Target, a GNAT family acetyltransferase from Actinomycetaceae (possibly one domain of it): MAIKIVNEASKVVVDGMNRLLPQLSSSATSMSEEDVARFLEQPSTTLFVYTPDDDPDNILGMLTLVVFEIPTGIRAWVEDVVVAEETRGQGAGRQLVDASVEYAHKIGAKTVDLTSRPTREAANRLYRRTGFEQRETNVYRYNC

Starting binder, a nanobody numbered sequentially along its chain: EVQLVESGGGLVQAGGSLRLSCVASGIITDLTPLAWYRQPPGNERDWVATIYLSVTNYADSVKGRFTVSRDNAKNTLYLQMNSLEPEDTATYYCWDMKKDIWGQGTLVTVSS

Modelled complex:
Amino acid sequence: MAIKIVNEASKVVVDGMNRLLPQLSSSATSMSEEDVARFLEQPSTTLFVYTPDDDPDNILGMLTLVVFEIPTGIRAWVEDVVVAEETRGQGAGRQLVDASVEYAHKIGAKTVDLTSRPTREAANRLYRRTGFEQRETNVYRYNC
Amino acid sequence: EVQLVESGGGLVQAGGSLRLSCVASGIITDLTPLAWYRQPPGNERDWVATIYLSVTNYADSVKGRFTVSRDNAKNTLYLQMNSLEPEDTATYYCWDMKKDIWGQGTLVTVSS
């Protein structure tokens, strides 16, 4: 199993992302090759994928890391972490999270943030095991 | 397409200084996260330094002795290495972190 950074919107990548997206949201729509290319070309985003060593075209998990600078420093956010149901329990989520945190650390982000619903018990266990701490703060959402 | 070519390696006595360069064949900007790694003989590649936007970051083992910088007009990443120690002996690589592109490496040997 290997963690890789994705840089091109190949058919393999587009198909792999579209297989995983429904697990993130029941209302997720498929991405076109153009949508994926536009997503991958953003300087602030990095897509990590989890693939078998013997089948690197088989994307079994993904994680998006967003890195940006504000006046108080470089910040990083983990978004859209998903692992295929058939590979759960094999450490894919941990490997994805660990790779993204290491990348953010080397870039000079002082912290890596994420949000997770309290009901996402498996995800929350993963984040604690990989070293995230639950903050005592409020998260507010404005619906547009 | 980006290719990275390191240069400036060589033999230097302990306590000496050396400046490495990494020239990119394509355009680099402040939004290009660039890093130096090194591979000591018989060992794995170790992170040395990263530059991204206005921020530089260093491995503890080189902090205070090494300085990473870049000149975007020349598409070049630099590593200034001062107070070199025999333990700094390694092949040094530059890495475009987002594109996952590595250079070929340049050998630095620090003699006692």
């Amino acid at each position: 199993m290997a963690i890789k950074i994705v840089n091109e919107a190949s058919k393999v990548v587009v198909d792999g992302m579209n297989r995983l997206l429904p697990q993130l949201s029941s209302s997720a729509t498929s991405m076109s090759e153009e949508d994926v290319a536009r997503f991958l070309e953003q300087p602030s985003t990095t897509l990590f994928v989890y693939t078998p060593d013997d089948d690197p075209d088989n994307i079994l998990g993904m994680l998006t890391l967003v890195v940006f600078e504000i006046p108080t420093g470089i910040r990083a956010w983990v978004e859209d972490v998903v692992v295929a149901e058939e590979t759960r329990g094999q450490g894919a989520g941990r490997q994805l999270v660990d790779a993204s945190v290491e990348y953010a650390h080397k870039i000079g982000a002082k912290t890596v943030d994420l949000t997770s619903r309290p009901t996402r018990e498996a995800a929350n266990r993963l984040y604690r095991r990989t070293g995230f701490e639950q903050r005592e703060t409020n998260v507010y959402r404005y619906n547009c | 397409e980006v290719q990275l070519v390191e240069s400036g390696g060589g033999l230097v006595q302990a306590g000496g200084s050396l400046r490495l360069s990494c020239v990119a064949s394509g355009i680099i900007t402040d939004l290009t996260p660039l890093a130096w790694y090194r591979q000591p003989p018989g060992n794995e590649r170790d992170w040395v330094a990263t530059i991204y936007l206005s921020v530089t970051n260093y491995a503890d083992s080189v902090k205070g002795r090494f300085t990473v910088s870049r000149d975007n007009a020349k598409n070049t990443l630099y590593l200034q290495m001062n107070s070199l120690e025999p333990e700094d002996t390694a092949t040094y690589y530059c890495w475009d972190m987002k594109k996952d592109i590595w250079g070929q490496g340049t050998l630095v040997t620090v003699s006692s």

The site spanned the target's H105 to G108 stretch with nearby Y103, a strand surface carrying V67, E69 and I74, and a region including I5, N7 and L40 to T46. The nanobody's CDR2 and framework met the first two areas, while CDR1 and CDR3 reached the third and also touched I107. All structures and outcomes here come from prediction, and no affinity was measured.

The first variant, K99->A in CDR3, performed about the same as the starting design in silico. Both residues hydrogen-bonded to the target's N7 through their backbone, which suggests the lysine side chain added little. The edit was not kept.

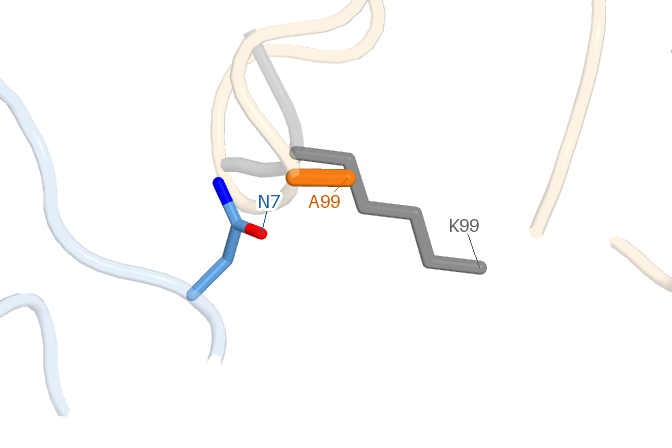
K99->A beside the target's N7, with the old side chain in gray, the new one in orange and target residues in blue. Throughout, dashed lines are the polar contacts of just the one model drawn; the text counts only contacts that most of the models share.

L31->F + S54->A also came out level with the start and was set aside. In CDR1, phenylalanine rested against the target's P43 as leucine had. In CDR2, alanine lacked serine's hydroxyl and lost the hydrogen bond to the target's E69, while the binder's L53 gained contact with I74. That bond may be dispensable, or its loss may have been offset.

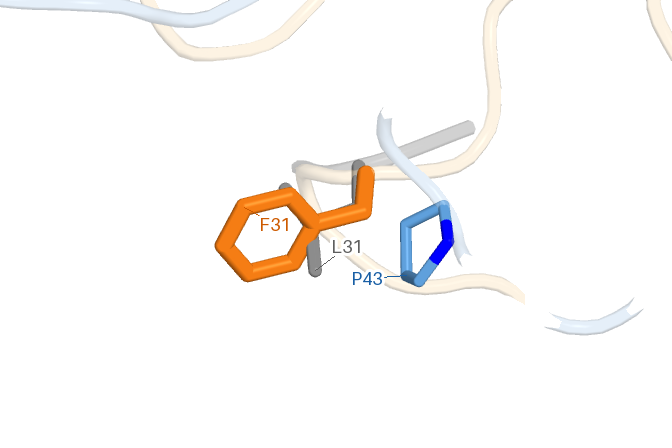
L31->F next to the target's P43.

T50->I + S54->V, both in CDR2, underperformed the start by a wide margin. Threonine had hydrogen-bonded to the backbone of the target's K106 and lain against K106 and I107, and serine had bonded to E69. Neither replacement has a hydroxyl, but the complex could not be modelled reliably, so the cause remained uncertain.

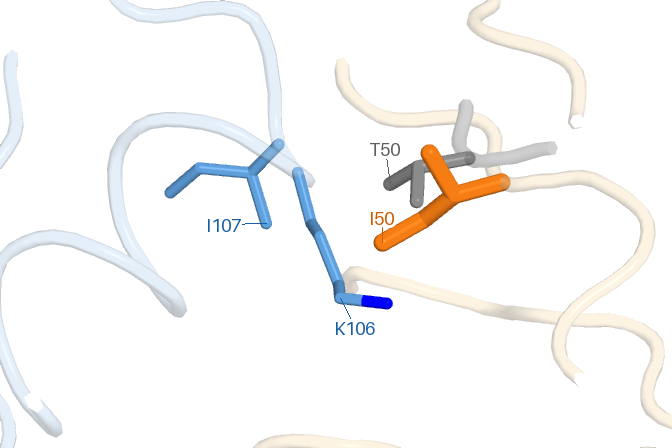
T50->I near the target's K106 and I107.

V55->T + K99->G outperformed the start in silico and became the best design so far. Threonine kept valine's contact with the target's I74, and glycine kept the backbone bond to N7. The binder's N57 gained a hydrogen bond to the K106 backbone, while its Y37 stopped packing against that lysine. A polar group of similar size may suit position 55, but neither edit was tested alone.

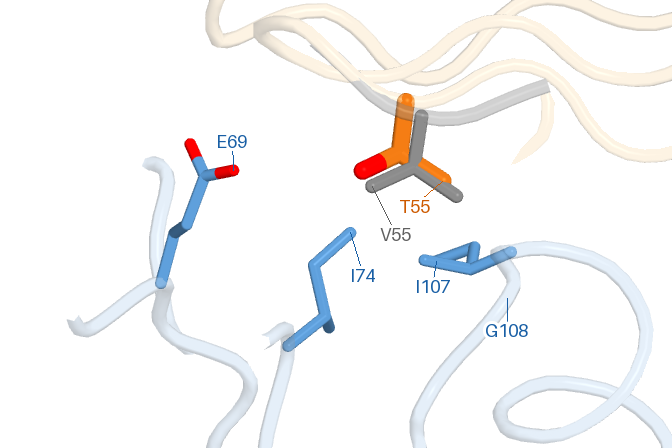
V55->T among the target's E69, I74, I107 and G108.

With P33->Y + T55->N, the design underperformed the best design so far severely, and no trustworthy binding geometry emerged. CDR1's proline had sat against the target's I107, and threonine against I74. A bulky ring might crowd the first contact and an amide might suit the second poorly, though both explanations are guesses.

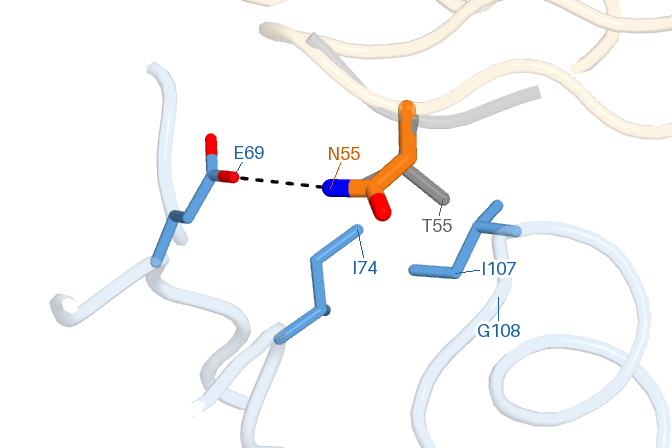
T55->N with the target's E69, I74, I107 and G108.

D100->Q, a lone CDR3 edit, outperformed the best design so far and was carried forward. Aspartate had only grazed the target's I5 and N7, whereas glutamine settled against I5. The backbone bond to N7 now came from the binder's K98 instead of G99. A longer, uncharged side chain plausibly makes a better neighbor for a hydrophobic isoleucine.

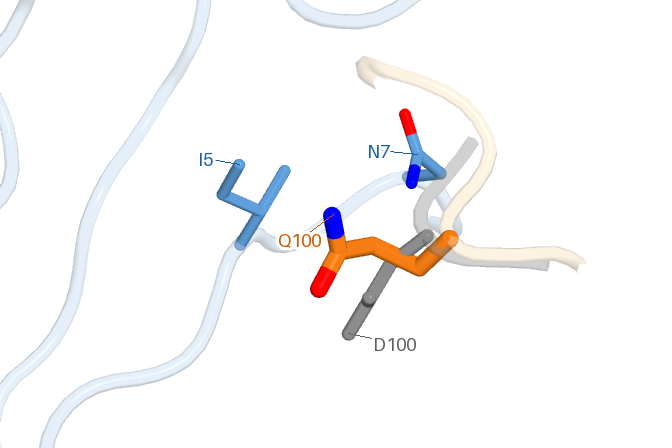
D100->Q beside the target's I5 and N7.

L53->H + M97->R underperformed heavily in silico. Histidine touched the target's E69 much as leucine had. In CDR3, arginine stayed against Y103 and made hydrogen bonds to T46 and the T45 backbone, but gave up methionine's contact with I107. The binder's T32 reached P43, yet Y52 lost I107, and Y37 and S54 lost their bonds to K106 and E69. The new polar contacts apparently could not make up for this wider disruption.

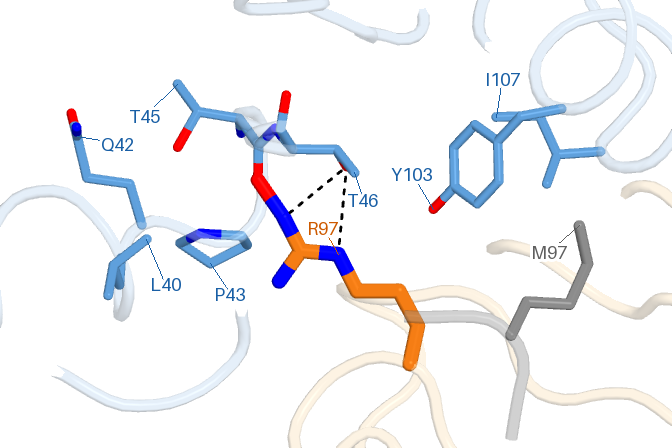
M97->R amid the target's P43, T45, T46, Y103 and I107.

For Y52->V + K98->N, the result was again a large underperformance, with no dependable model of the complex. The CDR2 tyrosine had covered the target's hydrophobic V67, I74 and I107, and the lysine had hydrogen-bonded to the backbones of L40, Q42 and T45. Both replacements are shorter and probably cannot reach as far, though their effects could not be separated.

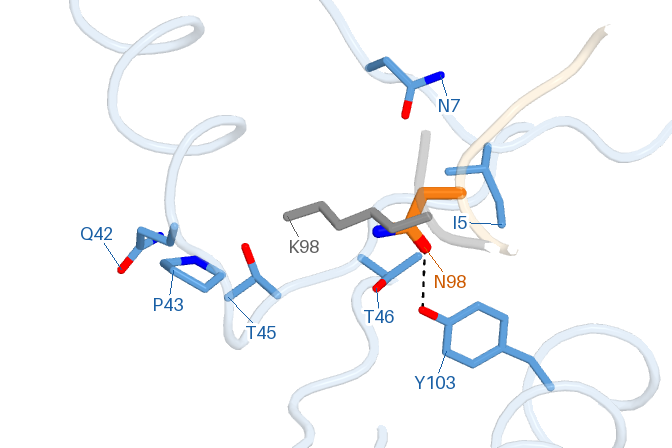
K98->N near the target's N7, Q42, P43 and T45.

T55->W + Q100->M underperformed the best design so far. Tryptophan kept the contact with the target's I74, spread onto G73 and E69, and hydrogen-bonded to the latter. Methionine touched K4 as well as I5. However, the binder's S54 lost its bond to E69 and K98 lost its bond to the L40 backbone, so the extra bulk may have displaced existing interactions.

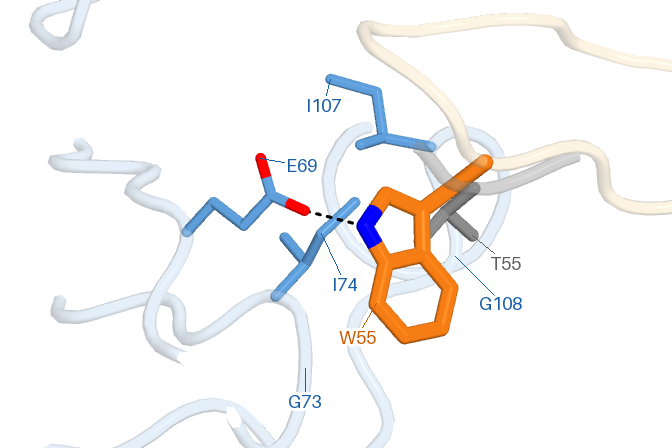
T55->W with the target's E69, G73, I74, I107 and G108.

T50->N + G99->L underperformed sharply in silico. Asparagine preserved the bond to the target's K106 backbone but not threonine's packing there, while leucine leaned on N7, which glycine had hardly reached. The binder also lost the bonds from Y37 to K106 and from N57 to the H105 backbone, along with M97's contact with Y103. Keeping the hydrogen bond at position 50 was not enough in this pair.

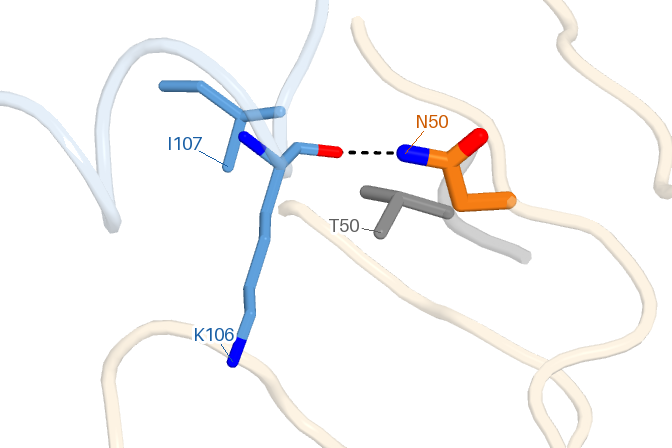
T50->N beside the target's K106 and I107.

T50->M + T55->S likewise underperformed by a large margin. Methionine lay against the target's K106 and I107 without the backbone bond, and the smaller serine merely brushed I74. The binder's L53 and M97 picked up contacts with I74 and K106, but P33 left I107, and Y37 and N57 again lost their bonds to K106 and H105. Added nonpolar contact seemed a poor substitute.

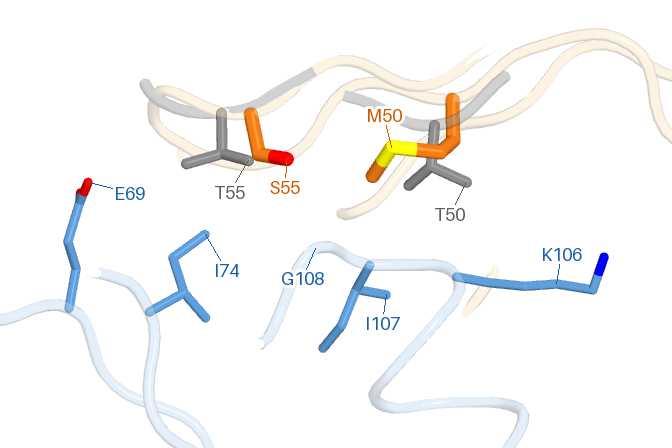
T50->M + T55->S with the target's E69, I74, K106, I107 and G108.

L31->D + L53->R outperformed the best design so far in silico and took its place. Aspartate stayed against the target's P43, while arginine kept leucine's contact with E69 and added a salt bridge to it. Pairing opposite charges is the likeliest explanation, although the aspartate may have contributed too.

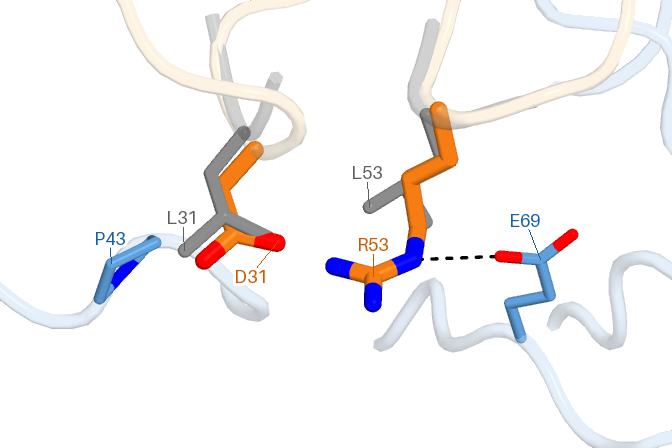
L31->D + L53->R with the target's P43 and E69.

On its own, T50->E greatly underperformed the new best design. Glutamate touched the target's K106 but formed no salt bridge and lost the backbone bond. The binder's M97 gained contact with K106, but W47 came away from it, and N57 let go of H105 and G108. Position 50 appears to need threonine's compact shape and hydroxyl more than a charge complementary to the lysine.

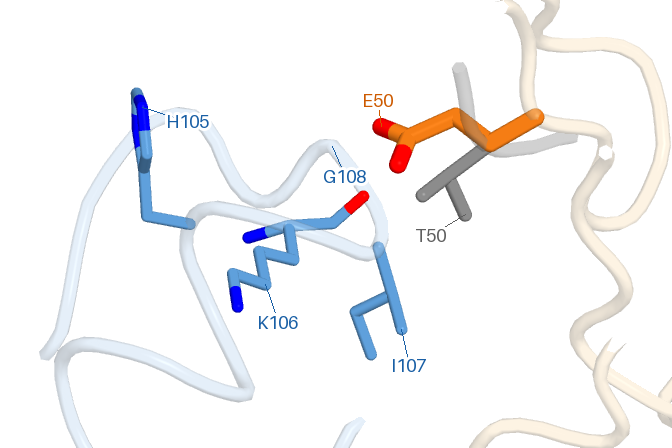
T50->E by the target's H105, K106, I107 and G108.

T50->I + Q100->D also underperformed badly in silico. Isoleucine touched the target's K106 but could not bond to its backbone, and the return to aspartate gave up the I5 contact. The binder's Y37 lost its bond to K106, and N57 traded H105 and G108 for a bond to the K106 backbone. Both edits probably hurt, given the earlier results at these positions.

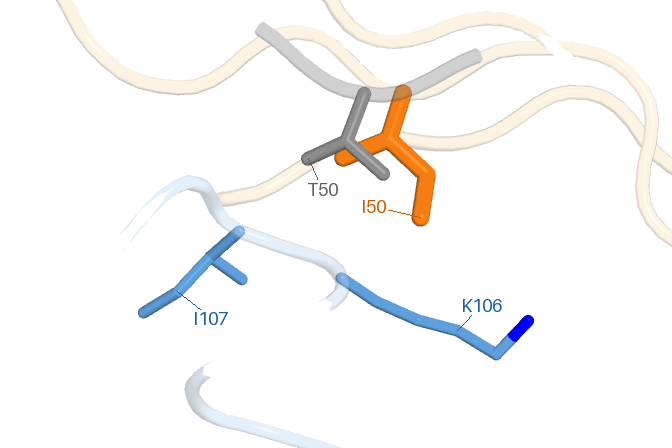
T50->I next to the target's K106 and I107.

N57->S + G99->L underperformed the best design so far. Asparagine had bonded to the target's H105 backbone and rested against G108, whereas serine, probably too short, only skimmed that stretch. Leucine again met N7, and the binder's M97 lost I107.

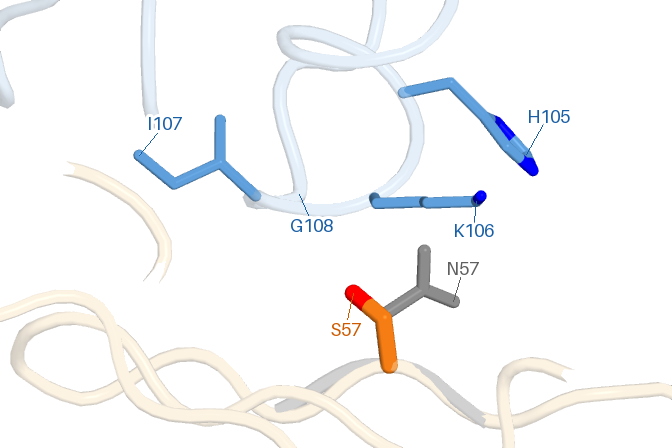
N57->S facing the target's H105, K106, I107 and G108.

The best design overall carried L31->D + L53->R + V55->T + K99->G + D100->Q. It far outperformed the start in silico, with a confidently predicted interface.

Final sequence: EVQLVESGGGLVQAGGSLRLSCVASGIITDDTPLAWYRQPPGNERDWVATIYRSTTNYADSVKGRFTVSRDNAKNTLYLQMNSLEPEDTATYYCWDMKGQIWGQGTLVTVSS

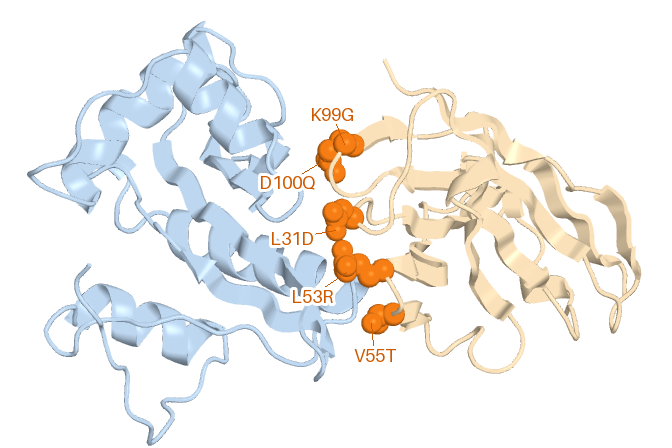
The final complex, with the target in pale blue, the binder in pale orange and side chains that differ from the start as orange spheres.

For this target, the predictions favor a close fit along H105 to G108, with a small hydroxyl-bearing threonine at binder position 50, an asparagine at 57 reaching the target backbone, and aromatic Y37 and W47 against K106. They favor hydrophobic cover for the target's V67, I74, Y103 and I107 from the binder's P33, Y52 and M97, and a long lysine at 98 for the backbone around Q42 and T45, although these residues were only changed in pairs. The best design also placed a positive arginine at 53 opposite E69, a compact threonine at 55 on I74, and a neutral glutamine at 100 against I5. Positions 31 and 99 looked more tolerant, though both variants with leucine at 99 underperformed. The predictions argue against replacing T50, shortening the side chains at 52, 57 or 98, and adding bulk or charge that wins new contacts at the expense of established ones.